# Substitutions in a minibinder against a DUF503 domain-containing protein

The target was a DUF503 domain-containing protein from Dictyoglomus.

Target sequence: MLIGVCRVIISIPDSFSLKEKRKVKRSIVDRVRAKFNVSIAEVDSQEIWNELVLGISMVSTESKHIYEVMSEIIKLIEEQKEAELIDYEIDIL

Starting binder sequence: MSPAEKEKAKRDEASRTFTYLLALNNLGASPEQIESFERQIMAAENAEEASAVKAEIKAAIREMLS

The two are predicted to dock like this:
């Protein structure tokens, strides 16, 4: 059994309030949860209105599966028009 | 490294550490263990201390998988 984690740093350049940020966050999180069996949470920058840092975790028997799911999640985030992907890190235990 | 750069390094490492804590929680670790690690991450004064907590969380994950 393997554990995959991913930390994603996202900019929301046109957000000027926590309310606007939370709307974008909810959209991303809901879409990820609807499509993938992963845990997802905000892990930094909770008080910053134009930056979103998400932590993602999953279990699998295969590292290939972990990379495939995380890649699909990254693509989903890249498709969000309000969001700009800044960086991401993947690790497997 | 400037004070601002040191603070950013600490926050980056803390958020990496919280991501592993999320994984430990999903494996069903006790609420007591999760709260203890959470307090340790919040108490870290620099990136090195946050990284030490991360190593402990990784060890806890490996123990649960064994």
């Amino acid at each position: 059994m393997l554990i995959g984690v991913c930390r994603v740093i996202i900019s929301i350049p046109d957000s000027f309030s926590l309310k606007e940020k939370r709307k974008v966050k909810r959209s991303i999180v809901d879409r990820v949860r609807a499509k993938f069996n992963v845990s997802i949470a905000e892990v930094d920058s909770q008080e910053i209105w134009n930056e979103l840092v998400l932590g993602i975790s999953m279990v699998s028997t295969e590292s290939k599966h972990i990379y495939e799911v995380m890649s699909e999640i990254i693509k989903l985030i890249e498709e969000q028009k309000e969001a700009e992907l800044i960086d991401y890190e993947i690790d497997i235990l | 490294m400037s004070p601002a750069e040191k603070e950013k390094a600490k926050r980056d490492e803390a958020s990496r550490t919280f991501t592993y804590l999320l994984a430990l929680n999903n494996l069903g670790a006790s609420p007591e263990q999760i709260e203890s690690f959470e307090r340790q991450i919040m108490a870290a004064e620099n990136a090195e201390e946050a990284s030490a907590v991360k190593a402990e969380i990784k060890a806890a994950i490996r123990e649960m998988l064994s």

All structures and binding changes described here were predicted by computation, not measured in an experiment.

## Asn26Gln

Asn26Gln, in the binder's first helix, was predicted to boost binding. The asparagine had formed hydrogen bonds with Ser39 and Ser57, both in strands of the target. Glutamine rested against both serines, kept the bond to Ser57 and exchanged the one to Ser39 for a bond to the backbone of target Met58. It carries the same amide on a side chain one methylene longer, and that extra reach probably brought the backbone within range. This mutant became the best design so far.

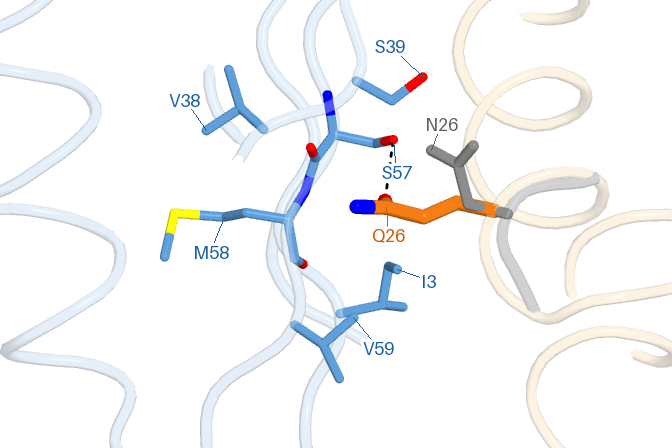
Asn26Gln, with the old side chain in gray, the new one in orange and target residues, including Ser39, Ser57 and Met58, in blue. Here and below, any dashes link polar atoms that lie close in one sampled model; a bond that most other predictions lack is treated as absent in the text.

## Arg11Tyr+Leu22Ser

With Arg11Tyr+Leu22Ser, both in helix 1, the modelled interaction got much weaker. Binder Arg11 had formed a salt bridge with target Asp44, which the uncharged tyrosine only grazed. Binder Leu22 had nestled against target Ser39, Ile40, Ala41, Gly55 and Ile56, whereas the small, polar serine scarcely reached Ala41 and Val43. Binder Ser15 gained a hydrogen bond to target Asp44, but it and its neighbours Phe18 and Thr19 lost some packing. Either the missing charge pair or the loss of hydrophobic burial could have been responsible, and neither substitution was kept.

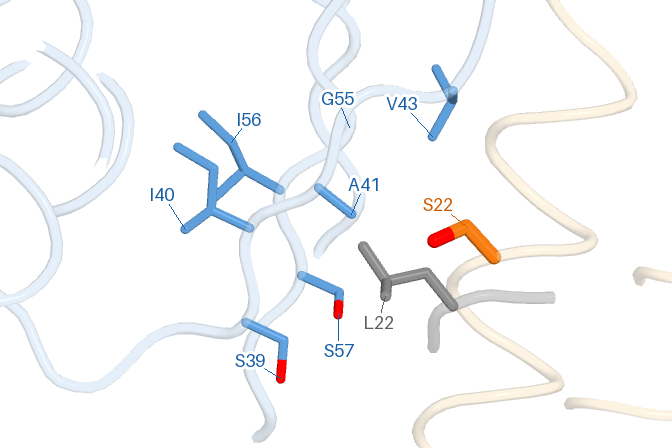
Leu22Ser beside target Ser39, Ile40, Ala41, Val43, Gly55 and Ile56.

## Ala59Ser

Ala59Ser, in helix 3, left predicted binding about the same. Neither side chain made a lasting contact with the target, so the added hydroxyl had no evident partner there. Ala59 stayed.

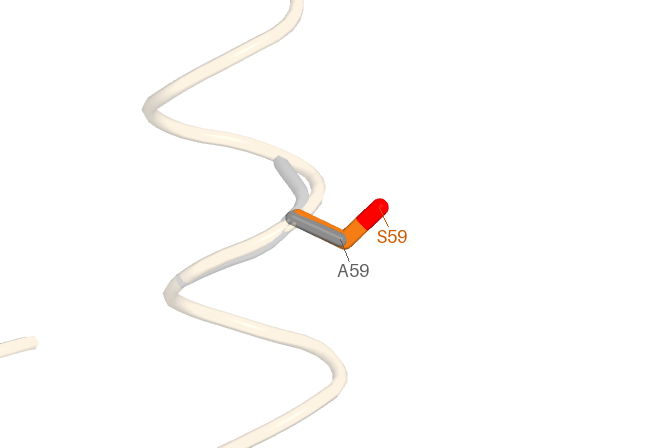
Ala59Ser, with no target residue near enough to be shown.

## Pro31Arg

The modelled interaction was essentially unchanged by Pro31Arg in helix 2. Replacing a rigid proline with a long, charged side chain is a big chemical step, but neither residue engaged the target consistently. The best design so far still carried only Asn26Gln.

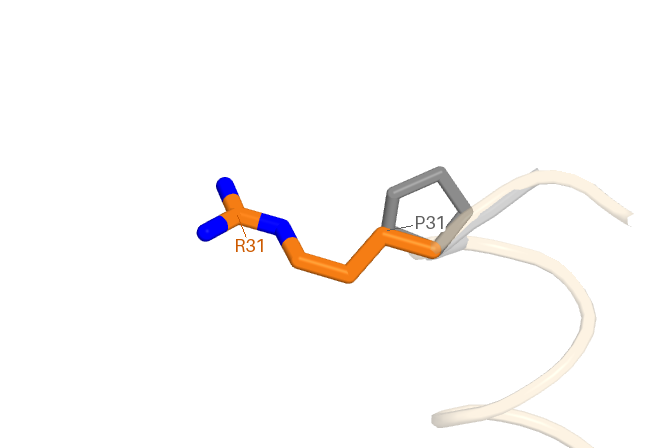
Pro31Arg, with no target residue in range of the close-up.

## Arg62Met+Leu65Ala

Arg62Met+Leu65Ala, in helix 3, made no appreciable difference to predicted binding. Methionine settled against target Leu93, which the arginine had only brushed. Alanine, however, gave up the leucine's packing against target Met1 and Ile3, retaining just a faint touch on Met1. Elsewhere, binder Ile61 picked up target Ile3, and binder Gln26 lost its packing against target Ser57. The gains and losses may have cancelled, or this end of the helix may have mattered little. The pair was not carried forward.

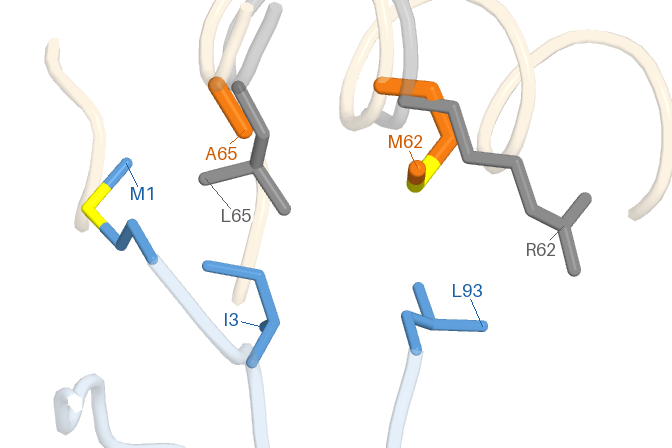
Arg62Met+Leu65Ala near target Met1, Ile3 and Leu93.

## Ser2Thr

Predicted binding held level with Ser2Thr, in the loop at the binder's N terminus. Threonine added a methyl group at a position that had no stable contact with the target before or after, and the serine was retained.

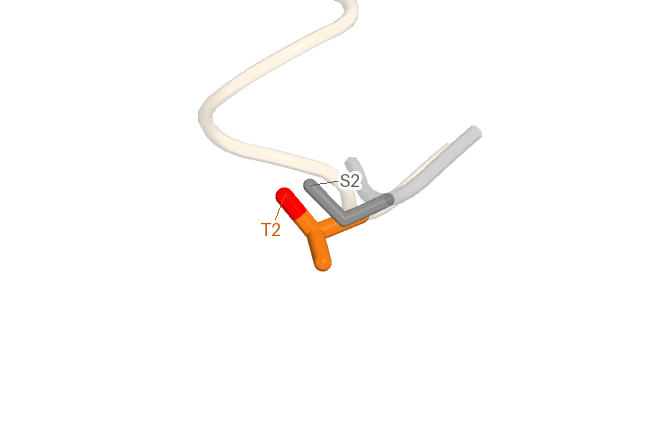
Ser2Thr, with no target residue close enough to draw.

## Ser15Tyr+Arg16Ala

Ser15Tyr+Arg16Ala, at adjacent positions in helix 1, was predicted to diminish binding greatly. Binder Ser15 had hydrogen-bonded to target Arg7 while lying against Val43 and Asp44. Tyrosine lost that bond, instead leaning on target Asp44 and Val53 and bonding to Ser45 and Glu51. Binder Arg16 had lain along target Arg7, despite their like charges, and formed a salt bridge with Glu89; alanine lost the bridge and hardly reached Arg7.

Binder Thr19 and Leu22 also shed contacts, suggesting that the helix sat less snugly. New hydrogen bonds need not compensate for the interactions they displace, although the blame here could not be divided between the substitutions. Both were dropped.

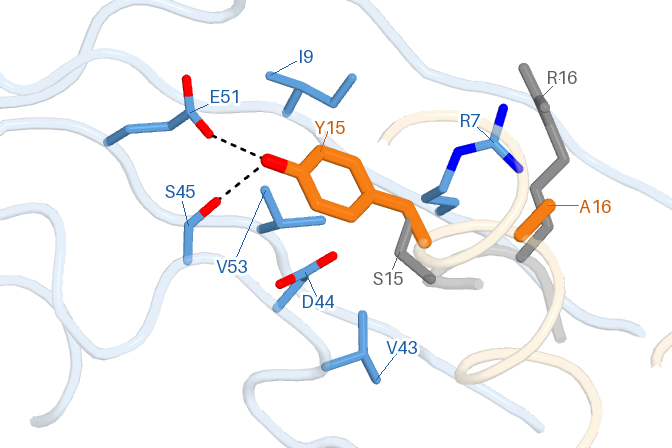
Ser15Tyr+Arg16Ala among target Arg7, Val43, Asp44, Ser45, Glu51 and Val53.

## Tyr20His+Gln26Trp

The modelled interaction got far weaker when helix 1 carried Tyr20His+Gln26Trp. Binder Tyr20 had lain against target Val5, Asp91 and Leu93 and hydrogen-bonded to Asp91, but the smaller histidine kept only the Leu93 contact. Tryptophan at position 26 rested on target Val38 and Ser39, without glutamine's bonds to Ser57 and the Met58 backbone. Binder Leu22 lost much of its packing as well, and a new salt bridge from binder Asp12 to target Arg7 did not make up the difference. Each substitution removed hydrogen bonding, so either could have been costly. The mutant was set aside.

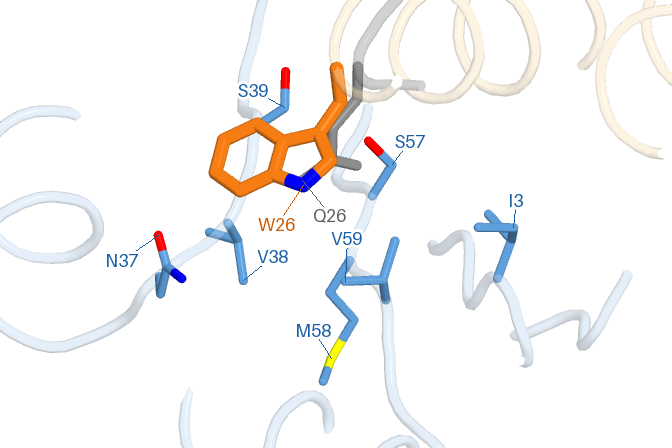
Gln26Trp near target Val38, Ser39, Ser57 and Met58.

## Arg16Gln+Gln26Ile

Arg16Gln+Gln26Ile, also in helix 1, was predicted to diminish binding sharply. Glutamine at position 16 stayed against target Arg7 and removed the pairing of like charges, but its link to target Glu89 was a hydrogen bond in place of a salt bridge. Isoleucine at position 26 still touched target Ser39 and Ser57, yet its hydrocarbon side chain could bond to neither Ser57 nor the Met58 backbone. Binder Leu22 again came away from target Ser39, Ile40 and Ile56. Touching the same partners apparently could not replace the original polar interactions, though neither substitution was isolated. Neither was adopted.

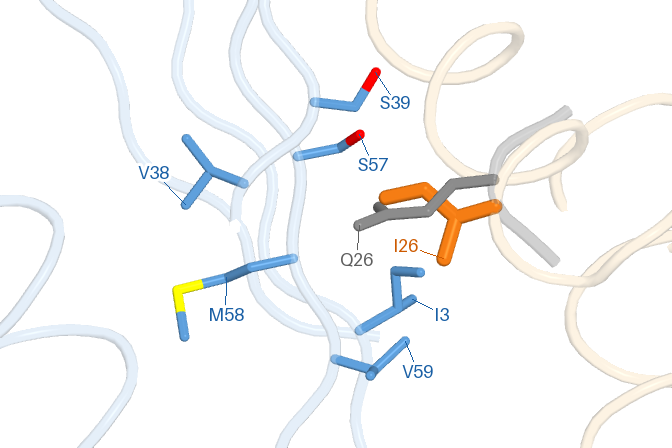
Gln26Ile facing target Ser39, Ser57 and Met58.

## Ala23Trp

With Ala23Trp in helix 1, the modelled interaction became much weaker. The alanine had sat against target Ile3. The mutant could not be placed reliably on the target, so its contacts were uncertain. A plausible reading was that the helix passed close enough to the target's strands to leave room for a methyl group but not for an indole ring. Ala23 was kept.

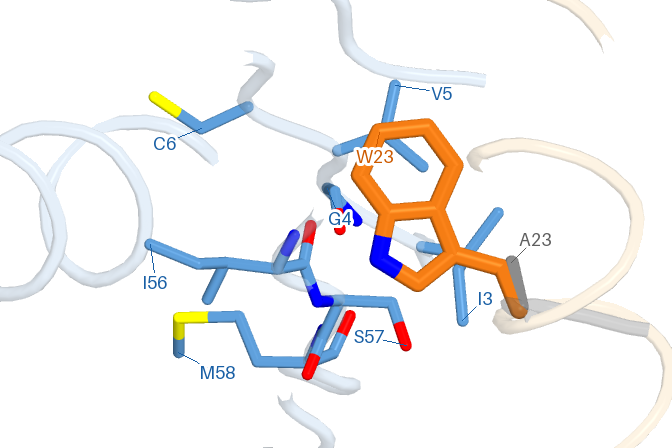
Ala23Trp laid onto the earlier design's pose, near target Ile3, Gly4, Val5, Ile56 and Ser57.

## Ser15Thr

Ser15Thr, in helix 1, was predicted to diminish binding by a wide margin. Threonine preserved the serine's packing against target Val43 and Asp44 but lost the hydrogen bond to Arg7. Both residues have a hydroxyl, so the added methyl group may have prevented it from turning toward the arginine in a confined space. Even a conservative substitution can be expensive when a bond depends on precise geometry. The best design so far retained Ser15.

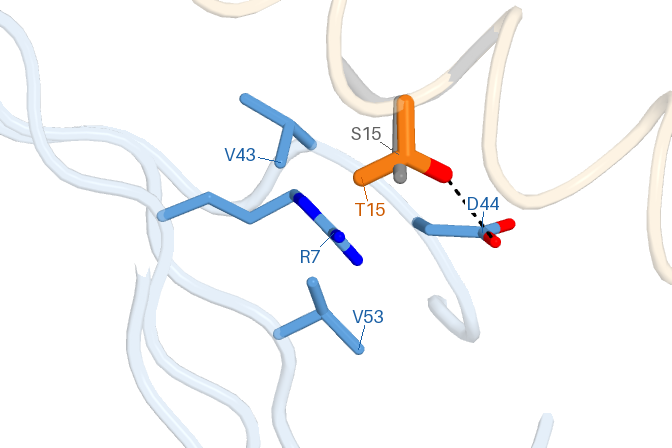
Ser15Thr beside target Arg7, Val43, Asp44 and Val53.

## Met42Asp+Glu45Lys

Met42Asp+Glu45Lys left the modelled interaction about as strong as before. The substitutions added a negative charge in the binder's second helix and reversed a charge in the following loop. Neither position had a persistent target contact in either design, and the pair was not taken up.

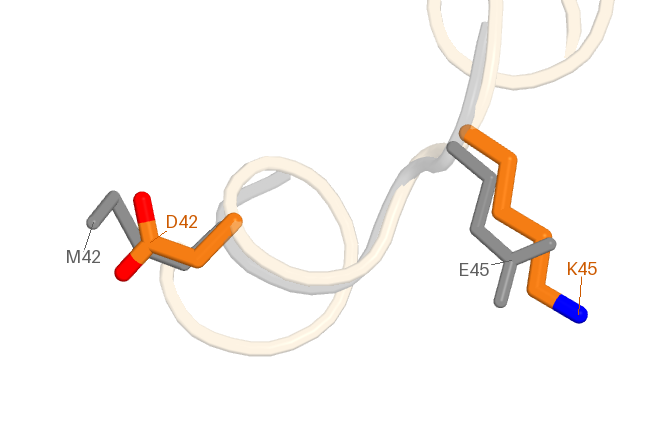
Met42Asp+Glu45Lys, with no target residue near enough to appear.

## Ser15Trp

Predicted binding fell steeply with Ser15Trp in helix 1. No dependable bound arrangement emerged, so there were no new contacts to compare with the serine's. Tryptophan was probably too bulky for the space beside target Val43 and Asp44, and it lacked the hydroxyl that had bonded to Arg7. Together with the threonine and tyrosine mutants, this suggested a site suited to a very small polar residue. The substitution was discarded.

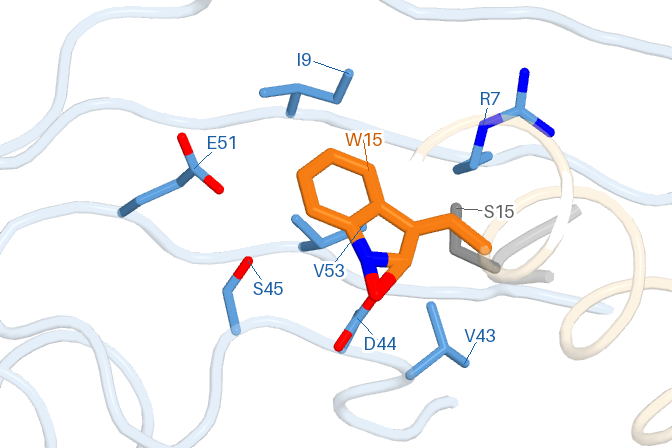
Ser15Trp with target Arg7, Val43, Asp44, Glu51 and Val53.

## Arg11Asn+Leu22Glu

The modelled interaction got weaker with Arg11Asn+Leu22Glu in helix 1. Asparagine, short and neutral, made only glancing contact with target Asp44, where arginine had formed a salt bridge. Glutamate lay against target Ala41 and Val43, leaving the rest of the leucine's patch, a largely nonpolar surface likely to suit a carboxylate poorly. Nearby contacts rearranged too: binder Gln26, for example, moved a hydrogen bond from target Ser57 to Ser39.

The penalty was smaller than for Arg11Tyr+Leu22Ser, perhaps because glutamate's methylenes supplied some packing that serine could not. Both positions differed between those mutants, however, so this remained a guess. Arg11 and Leu22 stayed in the binder.

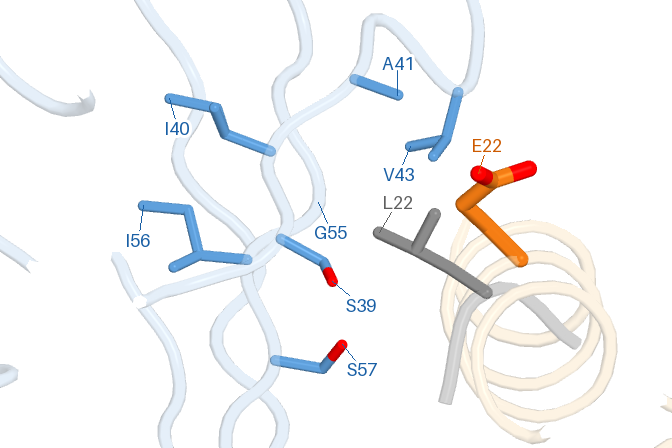
Leu22Glu near target Ser39, Ile40, Ala41, Val43 and Ile56.

## Gln26Phe

Gln26Phe, in helix 1, was predicted to diminish binding severely. The ring lay against target Ser39 and Val59 but could not reproduce glutamine's hydrogen bonds to Ser57 and the Met58 backbone. Binder Leu22 also lost touch with target Ile56. As a single substitution, this gave clearer evidence than the tryptophan and isoleucine mutants that the site favoured hydrogen bonding over hydrophobic bulk. Glutamine was retained.

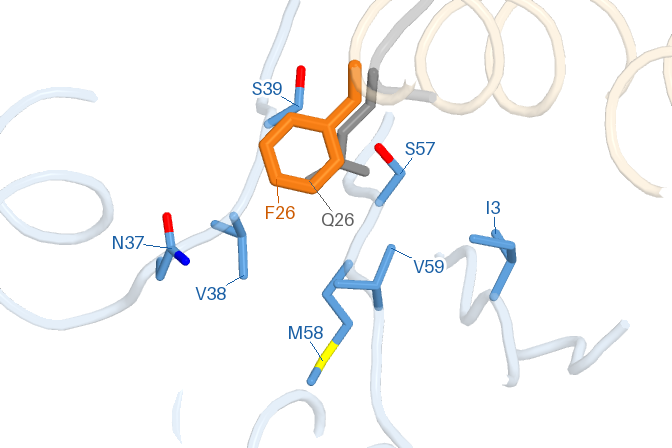
Gln26Phe beside target Ser39, Ser57, Met58 and Val59.

## Thr17Ala+Pro31Arg

With Thr17Ala+Pro31Arg, in helices 1 and 2 respectively, the modelled interaction got stronger. Neither position held a steady contact with the target before or after, so the contacts did not explain the gain. Pro31Arg alone had been neutral, which pointed to Thr17Ala or to the combination. Alanine favours a helix more than threonine does and might have steadied the binding helix, but that was only an inference. Both substitutions joined Asn26Gln in the best design so far.

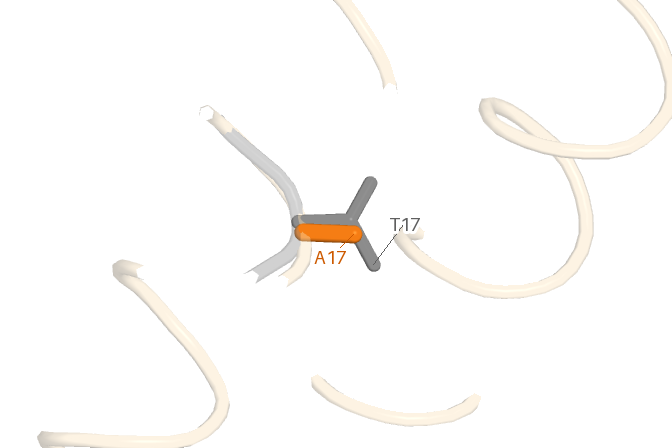
Thr17Ala, with no target residue close enough to be included.

## Gln26Asn

Gln26Asn, which restored the starting residue in helix 1, was predicted to diminish binding. Glutamine had rested against target Ser57 and Met58 and bonded to both. The shorter asparagine bonded to Ser39 and Ser57 and no longer reached the Met58 backbone. Target Ile3, meanwhile, lost contact with binder Ala23 and gained it with binder Leu65. The reversal mirrored the first mutant and supported the idea that the amide's reach mattered, so Gln26 remained.

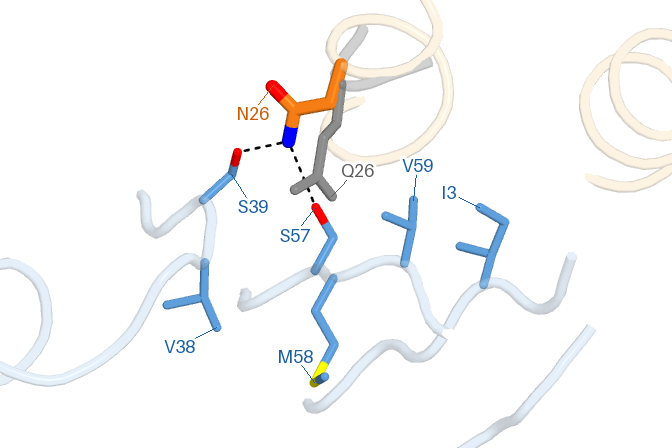
Gln26Asn next to target Ser39, Ser57 and Met58.

## Asn25Asp+Gln26His

Asn25Asp+Gln26His, in helix 1, made the modelled interaction weaker. Position 25 had no lasting target contact with either residue. Histidine at position 26 hydrogen-bonded to target Ser39 but gave up the contacts with Ser57 and Met58, and target Ile3 again traded binder Ala23 for Leu65. As with asparagine, being polar seemed insufficient without the backbone bond, although an effect of the new charge at position 25 could not be excluded. The pair was not kept.

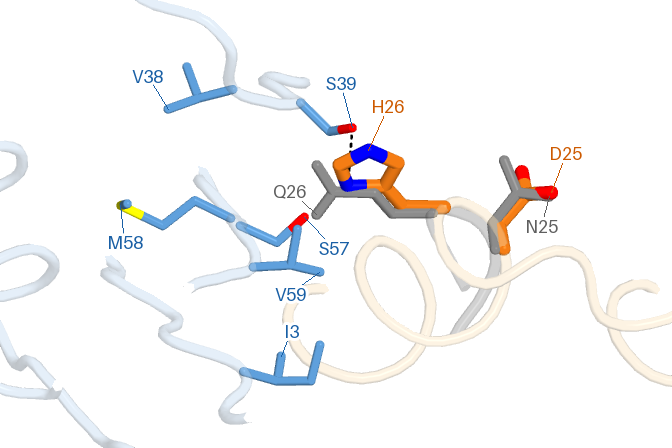
Asn25Asp+Gln26His near target Ser39, Ser57 and Met58.

## The final design: Thr17Ala+Asn26Gln+Pro31Arg

The best design overall carried Thr17Ala+Asn26Gln+Pro31Arg. Its modelled interaction was much stronger than that of the starting binder, and its interface was predicted with confidence.

Final binder sequence: MSPAEKEKAKRDEASRAFTYLLALNQLGASREQIESFERQIMAAENAEEASAVKAEIKAAIREMLS

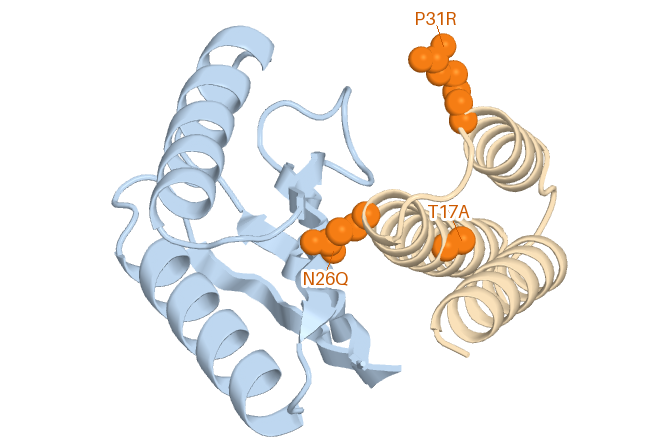
The whole final complex, with the target in pale blue, the binder in pale orange and the side chains that differ from the start as orange spheres.

## What this target wanted from a binder

The predictions favoured a helix laid against the target's strands, with close packing in the middle. Binder Leu22 covered the patch around target Ile40, Ala41 and Ile56, while Phe18 met target Val43 and Thr19 met target Val5 and Gly55. Binder Ala23 and Leu27 lay against target Ile3, and Tyr20 combined packing with a hydrogen bond to target Asp91. From helix 3, Lys58 paired with target Asp91, and Ile61 and Leu65 rested on target Leu93. Several of these positions were never varied, so their importance was inferred from the structure alone.

The clearest predicted preferences were for serine at binder position 15, bonding to target Arg7, a small side chain at 23, and glutamine at 26, long enough to bond to both target Ser57 and the Met58 backbone. Paired substitutions suggested, less directly, a hydrophobic residue at 22, tyrosine at 20, and arginines at 11 and 16. In the final design, binder Arg11 formed salt bridges with target Asp44 and Glu51, and binder Arg16 with target Glu89.

The predictions argued against added bulk or branching at position 15, a large ring at 23, and hydrophobic or shorter side chains at 26. They also disfavoured mutants that made position 22 polar or removed the salt bridges from 11 and 16. Substitutions away from the interface were mostly neutral, although Thr17Ala+Pro31Arg showed that predicted binding could improve through positions with no steady target contact.